The binder covers a surface of a DUF1934 domain-containing protein from the Terrabacteria group that consists mainly of beta strands and their adjoining loops. Hydrophobic and aromatic side chains lie there among charged and polar ones. The binder is a helical miniprotein of 79 residues.

Target sequence: MKAKIELRVGEQREKVISDGVGFYSKGRLRYFELDQKTKQEVWFDQDKIEIVRKGEVETRLRFRRFGLSSCEVNSQYGCMQVPVRLLKYEIYPLGIYLSYQMNEEDLYHFYWNIEPLG

Starting binder sequence: MESFEEFMEQVREEAGGDEEVVAQFEKVLRKVAGSYAVGKLSKSGEEAIERLRELIARVEESRRVKLEKMLDDVLEEFR

All structures, and all gains, losses and neutral effects, are computed rather than measured. Each candidate is made from, and compared with, the best design so far.

## Candidate 1: positions 7 and 78

Within the binder, F to Y at position 7 and F to Y at position 78 leave predicted affinity about the same. In helix 1, Y7 rests against target Y77 as phenylalanine does. In helix 4, F78 contacts target V57, V73, S75 and Y77, whereas Y78 finds no steady partner. The contacts do not explain why this loss costs so little. The starting design is retained.

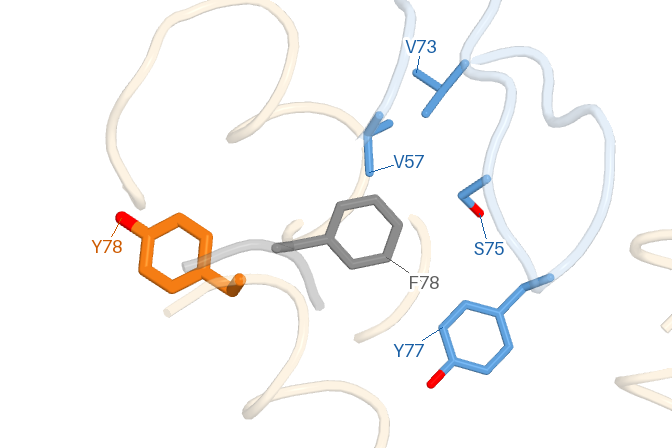
F to Y at position 78 beside target V57, V73, S75 and Y77, with the old side chain gray, the new one orange and target residues blue. Each close-up shows one of several predicted models, with close polar atoms joined by dashes; some don't hold up in repeat predictions, and the text doesn't count them.

## Candidate 2: position 38

As a result of V to P at position 38, predicted affinity is gained. This residue, in the loop after helix 2, keeps its contacts with target Y108 and F110 but gives up M102. Nearby, binder A37 reaches target L61, and the backbone of binder K40 gains a hydrogen bond to target Y108. Proline restricts backbone rotation and may hold the loop in a shape that suits the strands. The mutation is carried forward.

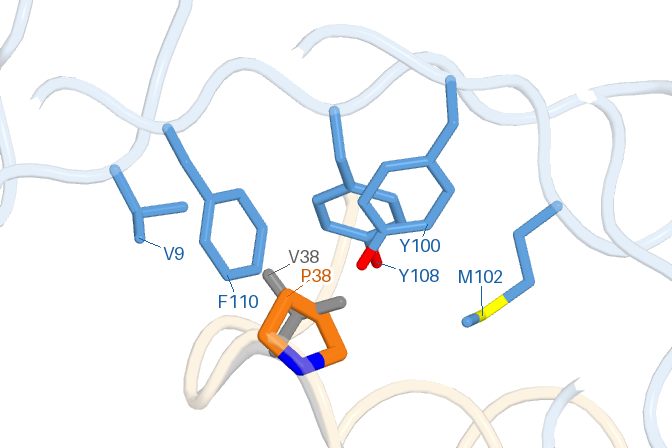
V to P at position 38, with target M102, Y108 and F110.

## Candidate 3: positions 33 and 39

Our model suggests that A to V at position 33 with G to Y at position 39 greatly hinders recognition of the target. In helix 2, V33 adds target V73 to its contact with M80. In the loop, Y39 keeps glycine's backbone hydrogen bond to target K15, lies against target V9, I17, R53 and F110, and hydrogen bonds to target E33 and Q40. The extra contacts do not account for the decline; either larger residue may strain the fit. Neither is kept.

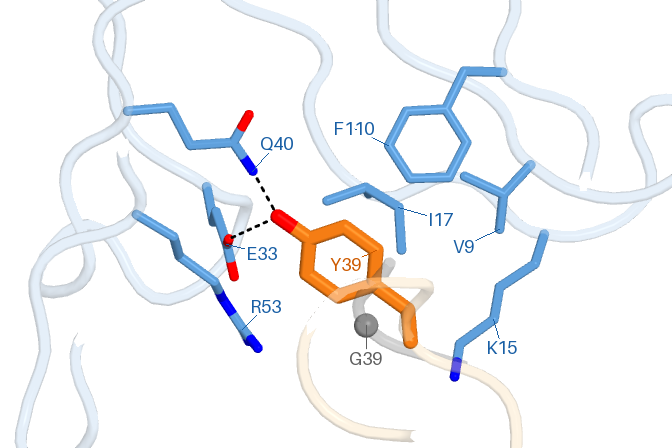
G to Y at position 39, with target V9, K15, I17, R53 and F110.

## Candidate 4: position 36

The variant with Y to F at position 36 is predicted to engage the target less strongly than the best design so far. Y36, in helix 2, hydrogen bonds to the backbone of target G55, E56 and V57. Lacking the hydroxyl, F36 loses these bonds and shifts toward target Q40, I51, L61 and F110, while binder A37 loses target T59 and L61. The ring may be competing with its neighbor for space. Tyrosine stays.

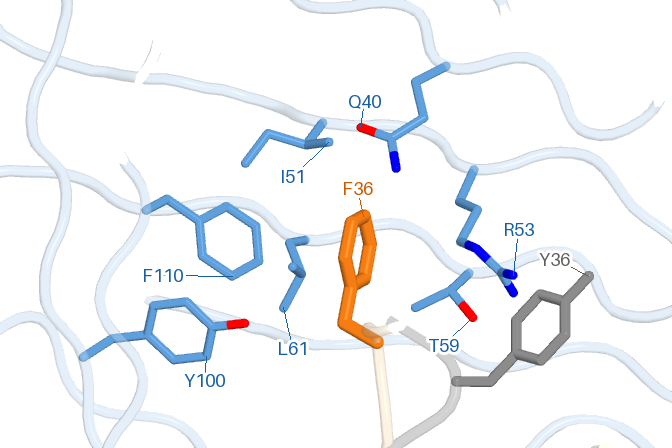
Y to F at position 36, with target Q40, I51, L61 and F110.

## Candidate 5: positions 31 and 41

Within the binder, K to E at position 31 and L to V at position 41 sharply decrease predicted affinity. K31, in helix 2, forms salt bridges with target E105 and D106, and E31 puts a negative charge beside the same acids. Loop residue L41 only grazes target Y108, and V41 has no lasting contact. Repulsion is the likelier cause, although the mutations are not tested apart. Both are discarded.

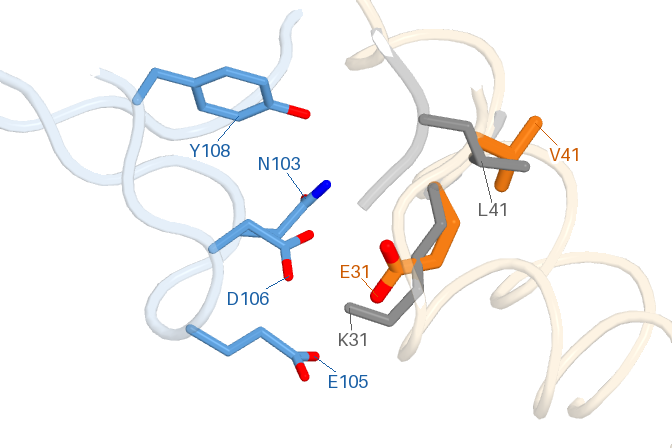
K to E at position 31 and L to V at position 41, with target E105, D106 and Y108.

## Candidate 6: position 73

As a result of D to I at position 73, much predicted affinity is lost. Both residues, in helix 4, only brush target Y77, so their direct contacts do not explain the size of the effect. Elsewhere, binder F7 loses target Y77 and binder A33 loses target M80, which suggests a wider shift in how the helices sit. Aspartate is retained.

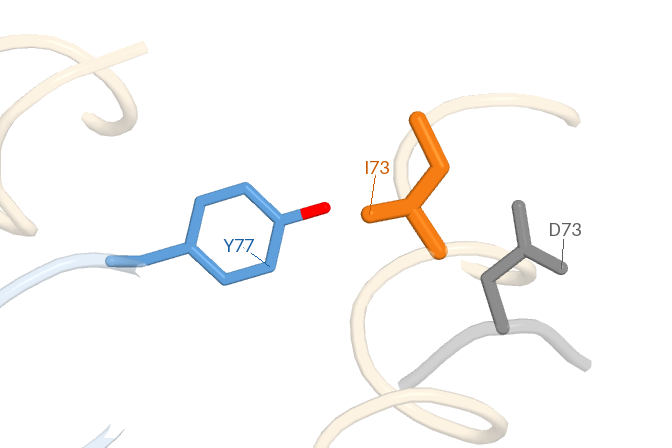
D to I at position 73, with target Y77.

## Candidate 7: positions 29 and 37

Our model suggests that L to M at position 29 with A to L at position 37 enhances recognition. In helix 2, M29 spans target Y77 and M80, where leucine reaches only Y77. In the loop, L37 keeps alanine's contacts with target T59 and L61 and adds I51, R53 and F110. Fuller coverage of these largely hydrophobic patches plausibly helps, though the credit cannot be divided. Both mutations are carried forward.

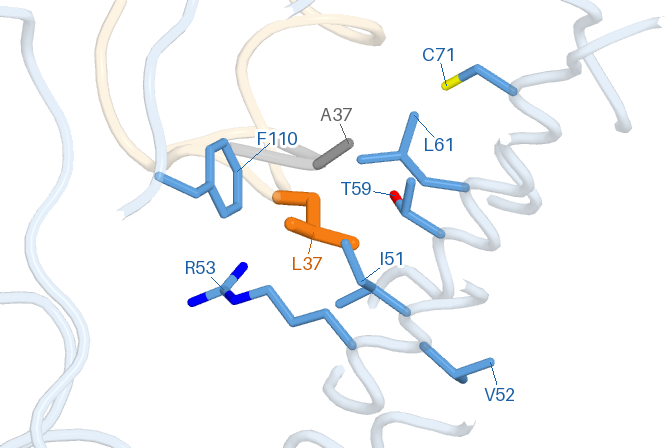
A to L at position 37, with target I51, R53, T59, L61 and F110.

## Candidate 8: positions 36 and 40

The variant with Y to R at position 36 and K to I at position 40 is predicted to engage the target more strongly than the best design so far. R36 still lies against target R53 and V57, but loses tyrosine's hydrogen bonds and brings a like charge near R53. In the loop, I40 trades a salt bridge with target E14 for packing against V9 and K15, keeping the backbone bond to target Y108. The new nonpolar contact may outweigh the polar losses, but neither mutation is isolated. Both are carried forward.

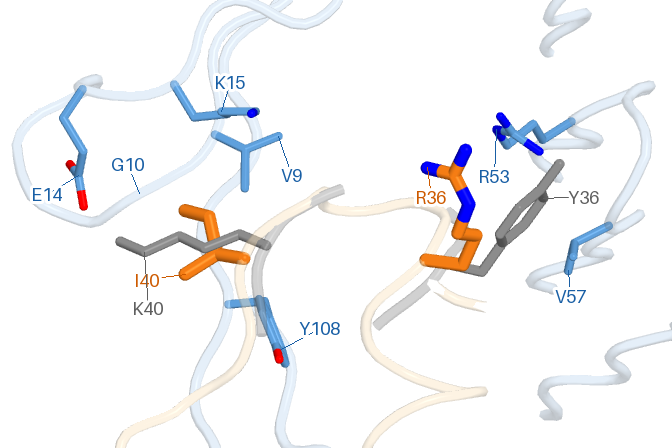
Y to R at position 36 and K to I at position 40, with target V9, E14, K15, R53 and V57.

## Candidate 9: positions 1 and 33

Within the binder, M to I at position 1 and A to E at position 33 decrease predicted affinity. The terminal residue moves from a glancing contact with target C79 onto Y77. Binder E33 keeps target V73 and M80 and adds a hydrogen bond to S75, but binder M29 loses target M80. A charged group may be costly on this nonpolar patch. Neither mutation is kept.

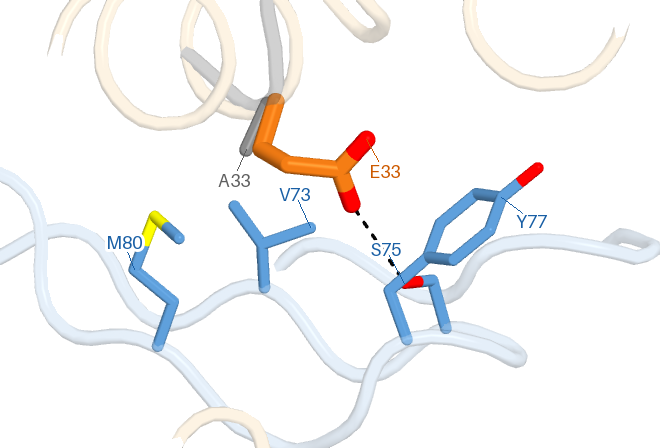
A to E at position 33, with target V73, S75 and M80.

## Candidate 10: positions 7 and 29

As a result of F to Y at position 7 and M to Q at position 29, predicted affinity is lost. Y7 preserves the contact with target Y77, while Q29 retains target M80 but no longer reaches Y77. Because Y7 belongs to a neutral pair in candidate 1, the polar glutamine is the likelier cause. Both are discarded.

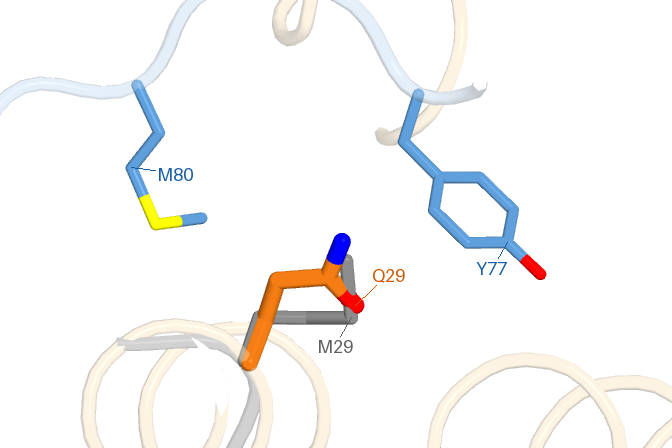
M to Q at position 29, with target Y77 and M80.

## Candidate 11: positions 31 and 38

Our model suggests that K to A at position 31 with P to I at position 38 hinders recognition. Alanine removes the salt bridges to target E105 and D106. I38 keeps target Y108 and F110 and adds V9, but binder I40 loses both that valine and its backbone bond to target Y108. Lost charge pairing and a looser loop could each contribute. Neither mutation is kept.

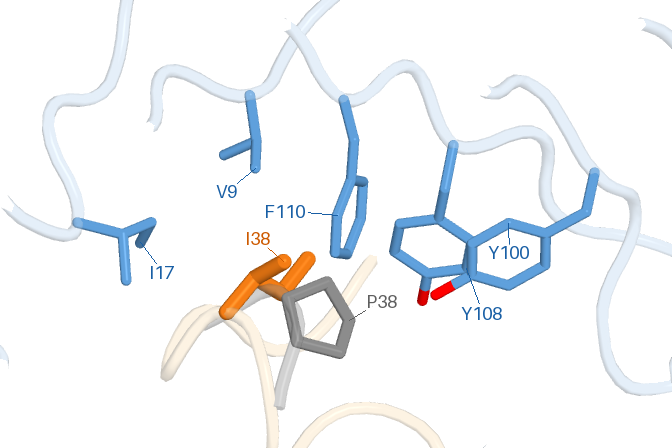
P to I at position 38, with target V9, Y108 and F110.

## Candidate 12: positions 29 and 77

The variant with M to F at position 29 and E to M at position 77 is predicted to engage the target less strongly than the best design so far. F29 still touches target Y77 and M80. In helix 4, M77 packs much as glutamate does but loses the hydrogen bonds to target Q76. The backbone bonds from binder D73 and V74 to target Y77 also disappear, suggesting a less secure helix 4. The pair is discarded.

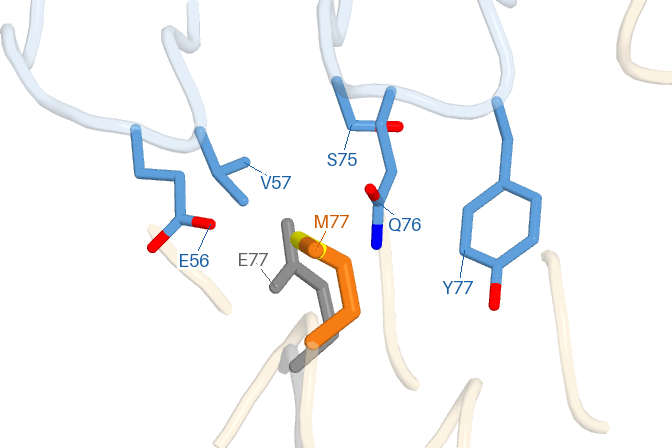
E to M at position 77, with target E56, Q76 and Y77.

## Candidate 13: positions 33 and 77

Within the binder, A to W at position 33 and E to Y at position 77 greatly decrease predicted affinity. W33 keeps target M80 but loses V73, and may crowd binder M29, which leaves M80. The new tyrosine bonds to the backbone of target Q76 but not its side chain, and binder D73 and V74 again lose their bonds to target Y77. Either bulky residue could be responsible, and neither is kept.

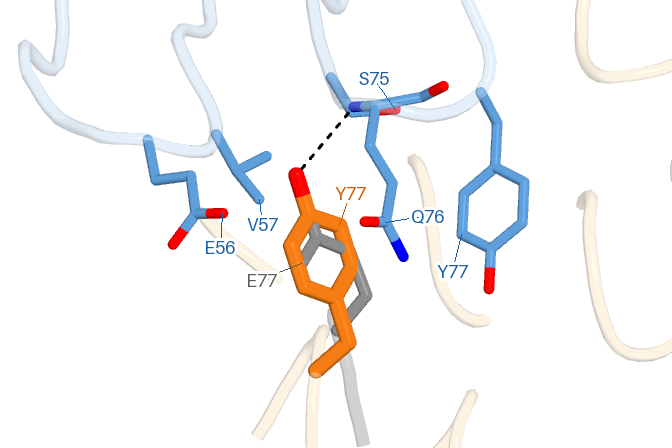
E to Y at position 77, with target V57, Q76 and Y77.

## Candidate 14: positions 36 and 77

As a result of R to M at position 36 and E to R at position 77, predicted affinity is neither clearly gained nor lost. M36 retains target V57 and sheds both the repulsion and the packing with target R53. R77 turns a like-charge encounter with target E56 into a salt bridge and still hydrogen bonds to target Q76, though no longer to its backbone. Gains and losses may cancel. The best design so far stands.

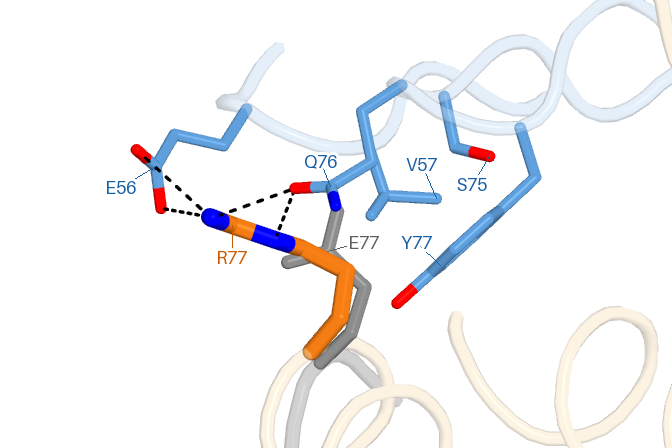
E to R at position 77, with target E56, Q76 and Y77.

## Candidate 15: positions 4 and 77

Our model suggests that F to M at position 4 with E to W at position 77 severely hinders recognition. In helix 1, M4 preserves the backbone bond to target Y77 and the contact with target M80. W77 touches only target Y77, abandoning V57, S75 and Q76, and the backbone bonds from binder D73 and V74 vanish. These losses implicate tryptophan without clearing methionine. Both are discarded.

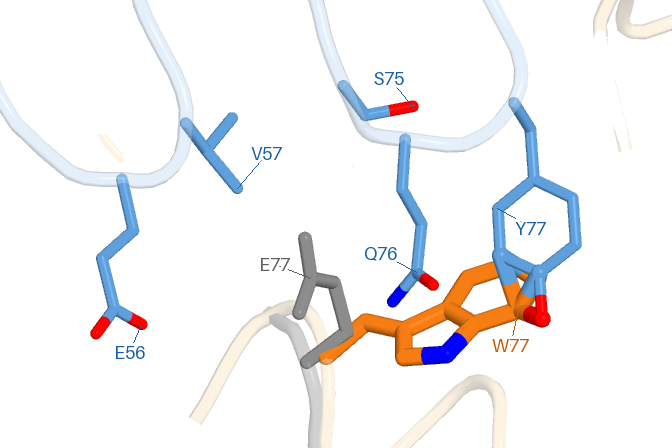
E to W at position 77, with target V57, S75, Q76 and Y77.

## Candidate 16: positions 7 and 77

The variant with F to W at position 7 and E to Q at position 77 is predicted to engage the target about as strongly as the best design so far. W7 maintains an aromatic contact with target Y77. Q77 removes the like charge near target E56 and keeps a hydrogen bond to the side chain of target Q76, though not its backbone. That side-chain bond may matter more than charge. Neither mutation is adopted.

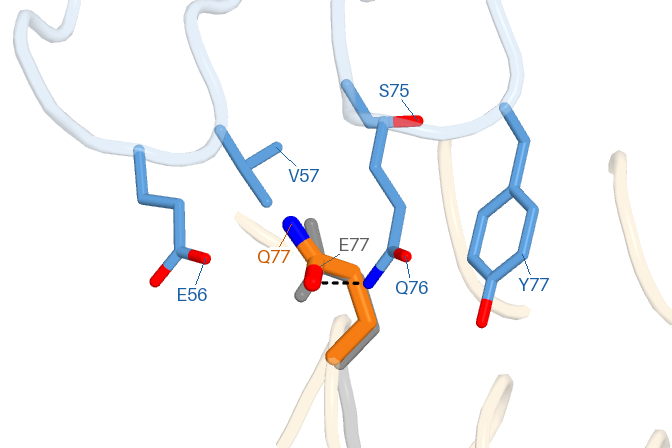
E to Q at position 77, with target E56, Q76 and Y77.

## Candidate 17: positions 7 and 36

Within the binder, F to R at position 7 and R to F at position 36 greatly decrease predicted affinity. Beforehand, F7 rests on target Y77, and R36 on target R53 and V57. The mutated binder cannot be placed reliably on the target, so contacts cannot explain the result or assign it to either mutation. Both are discarded.

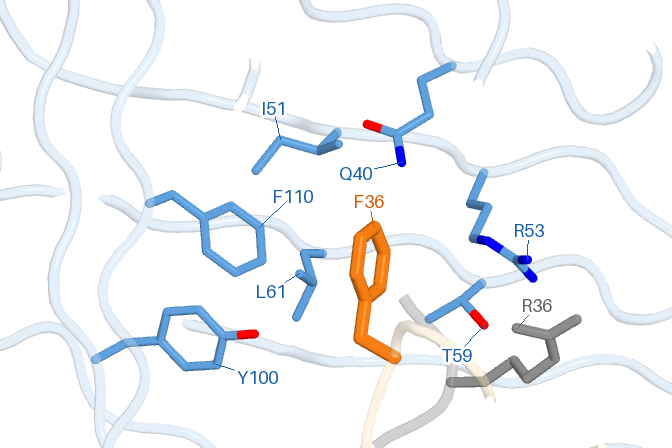
R to F at position 36, with target I51, R53, T59 and L61.

## What the target favors

The best design overall is candidate 8, which carries L to M at position 29, Y to R at position 36, A to L at position 37, V to P at position 38 and K to I at position 40. It is predicted to bind far better than the starting design, and its interface is modelled with confidence.

Final binder sequence: MESFEEFMEQVREEAGGDEEVVAQFEKVMRKVAGSRLPGILSKSGEEAIERLRELIARVEESRRVKLEKMLDDVLEEFR

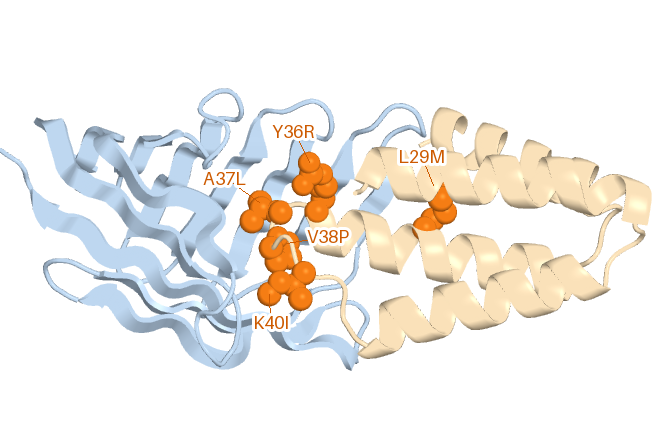
The final complex, with the target pale blue, the binder pale orange and side chains that differ from the start as orange spheres.

The predictions favor a hydrophobic binder loop across the target's strands: leucine at 37 against target I51, L61 and F110, proline at 38 against Y108 and F110, and isoleucine at 40 against V9 and K15. Target Y77 and M80 suit nonpolar partners, supplied by binder F4, F7 and M29. The acidic target pair E105 and D106 favors lysine at 31, with binder S42 and S44 also bonding to D106. Binder position 77 appears to accept E, Q or R, all of which hydrogen bond to the side chain of target Q76.

The predictions disfavor isoleucine in place of aspartate at binder position 73, and phenylalanine at 36, where arginine and methionine are tolerated. Less certainly, since the evidence comes from paired mutations, they favor keeping positions 33 and 39 small and avoiding glutamine at 29, loss of the positive charge at 31, and methionine or a large aromatic residue at 77.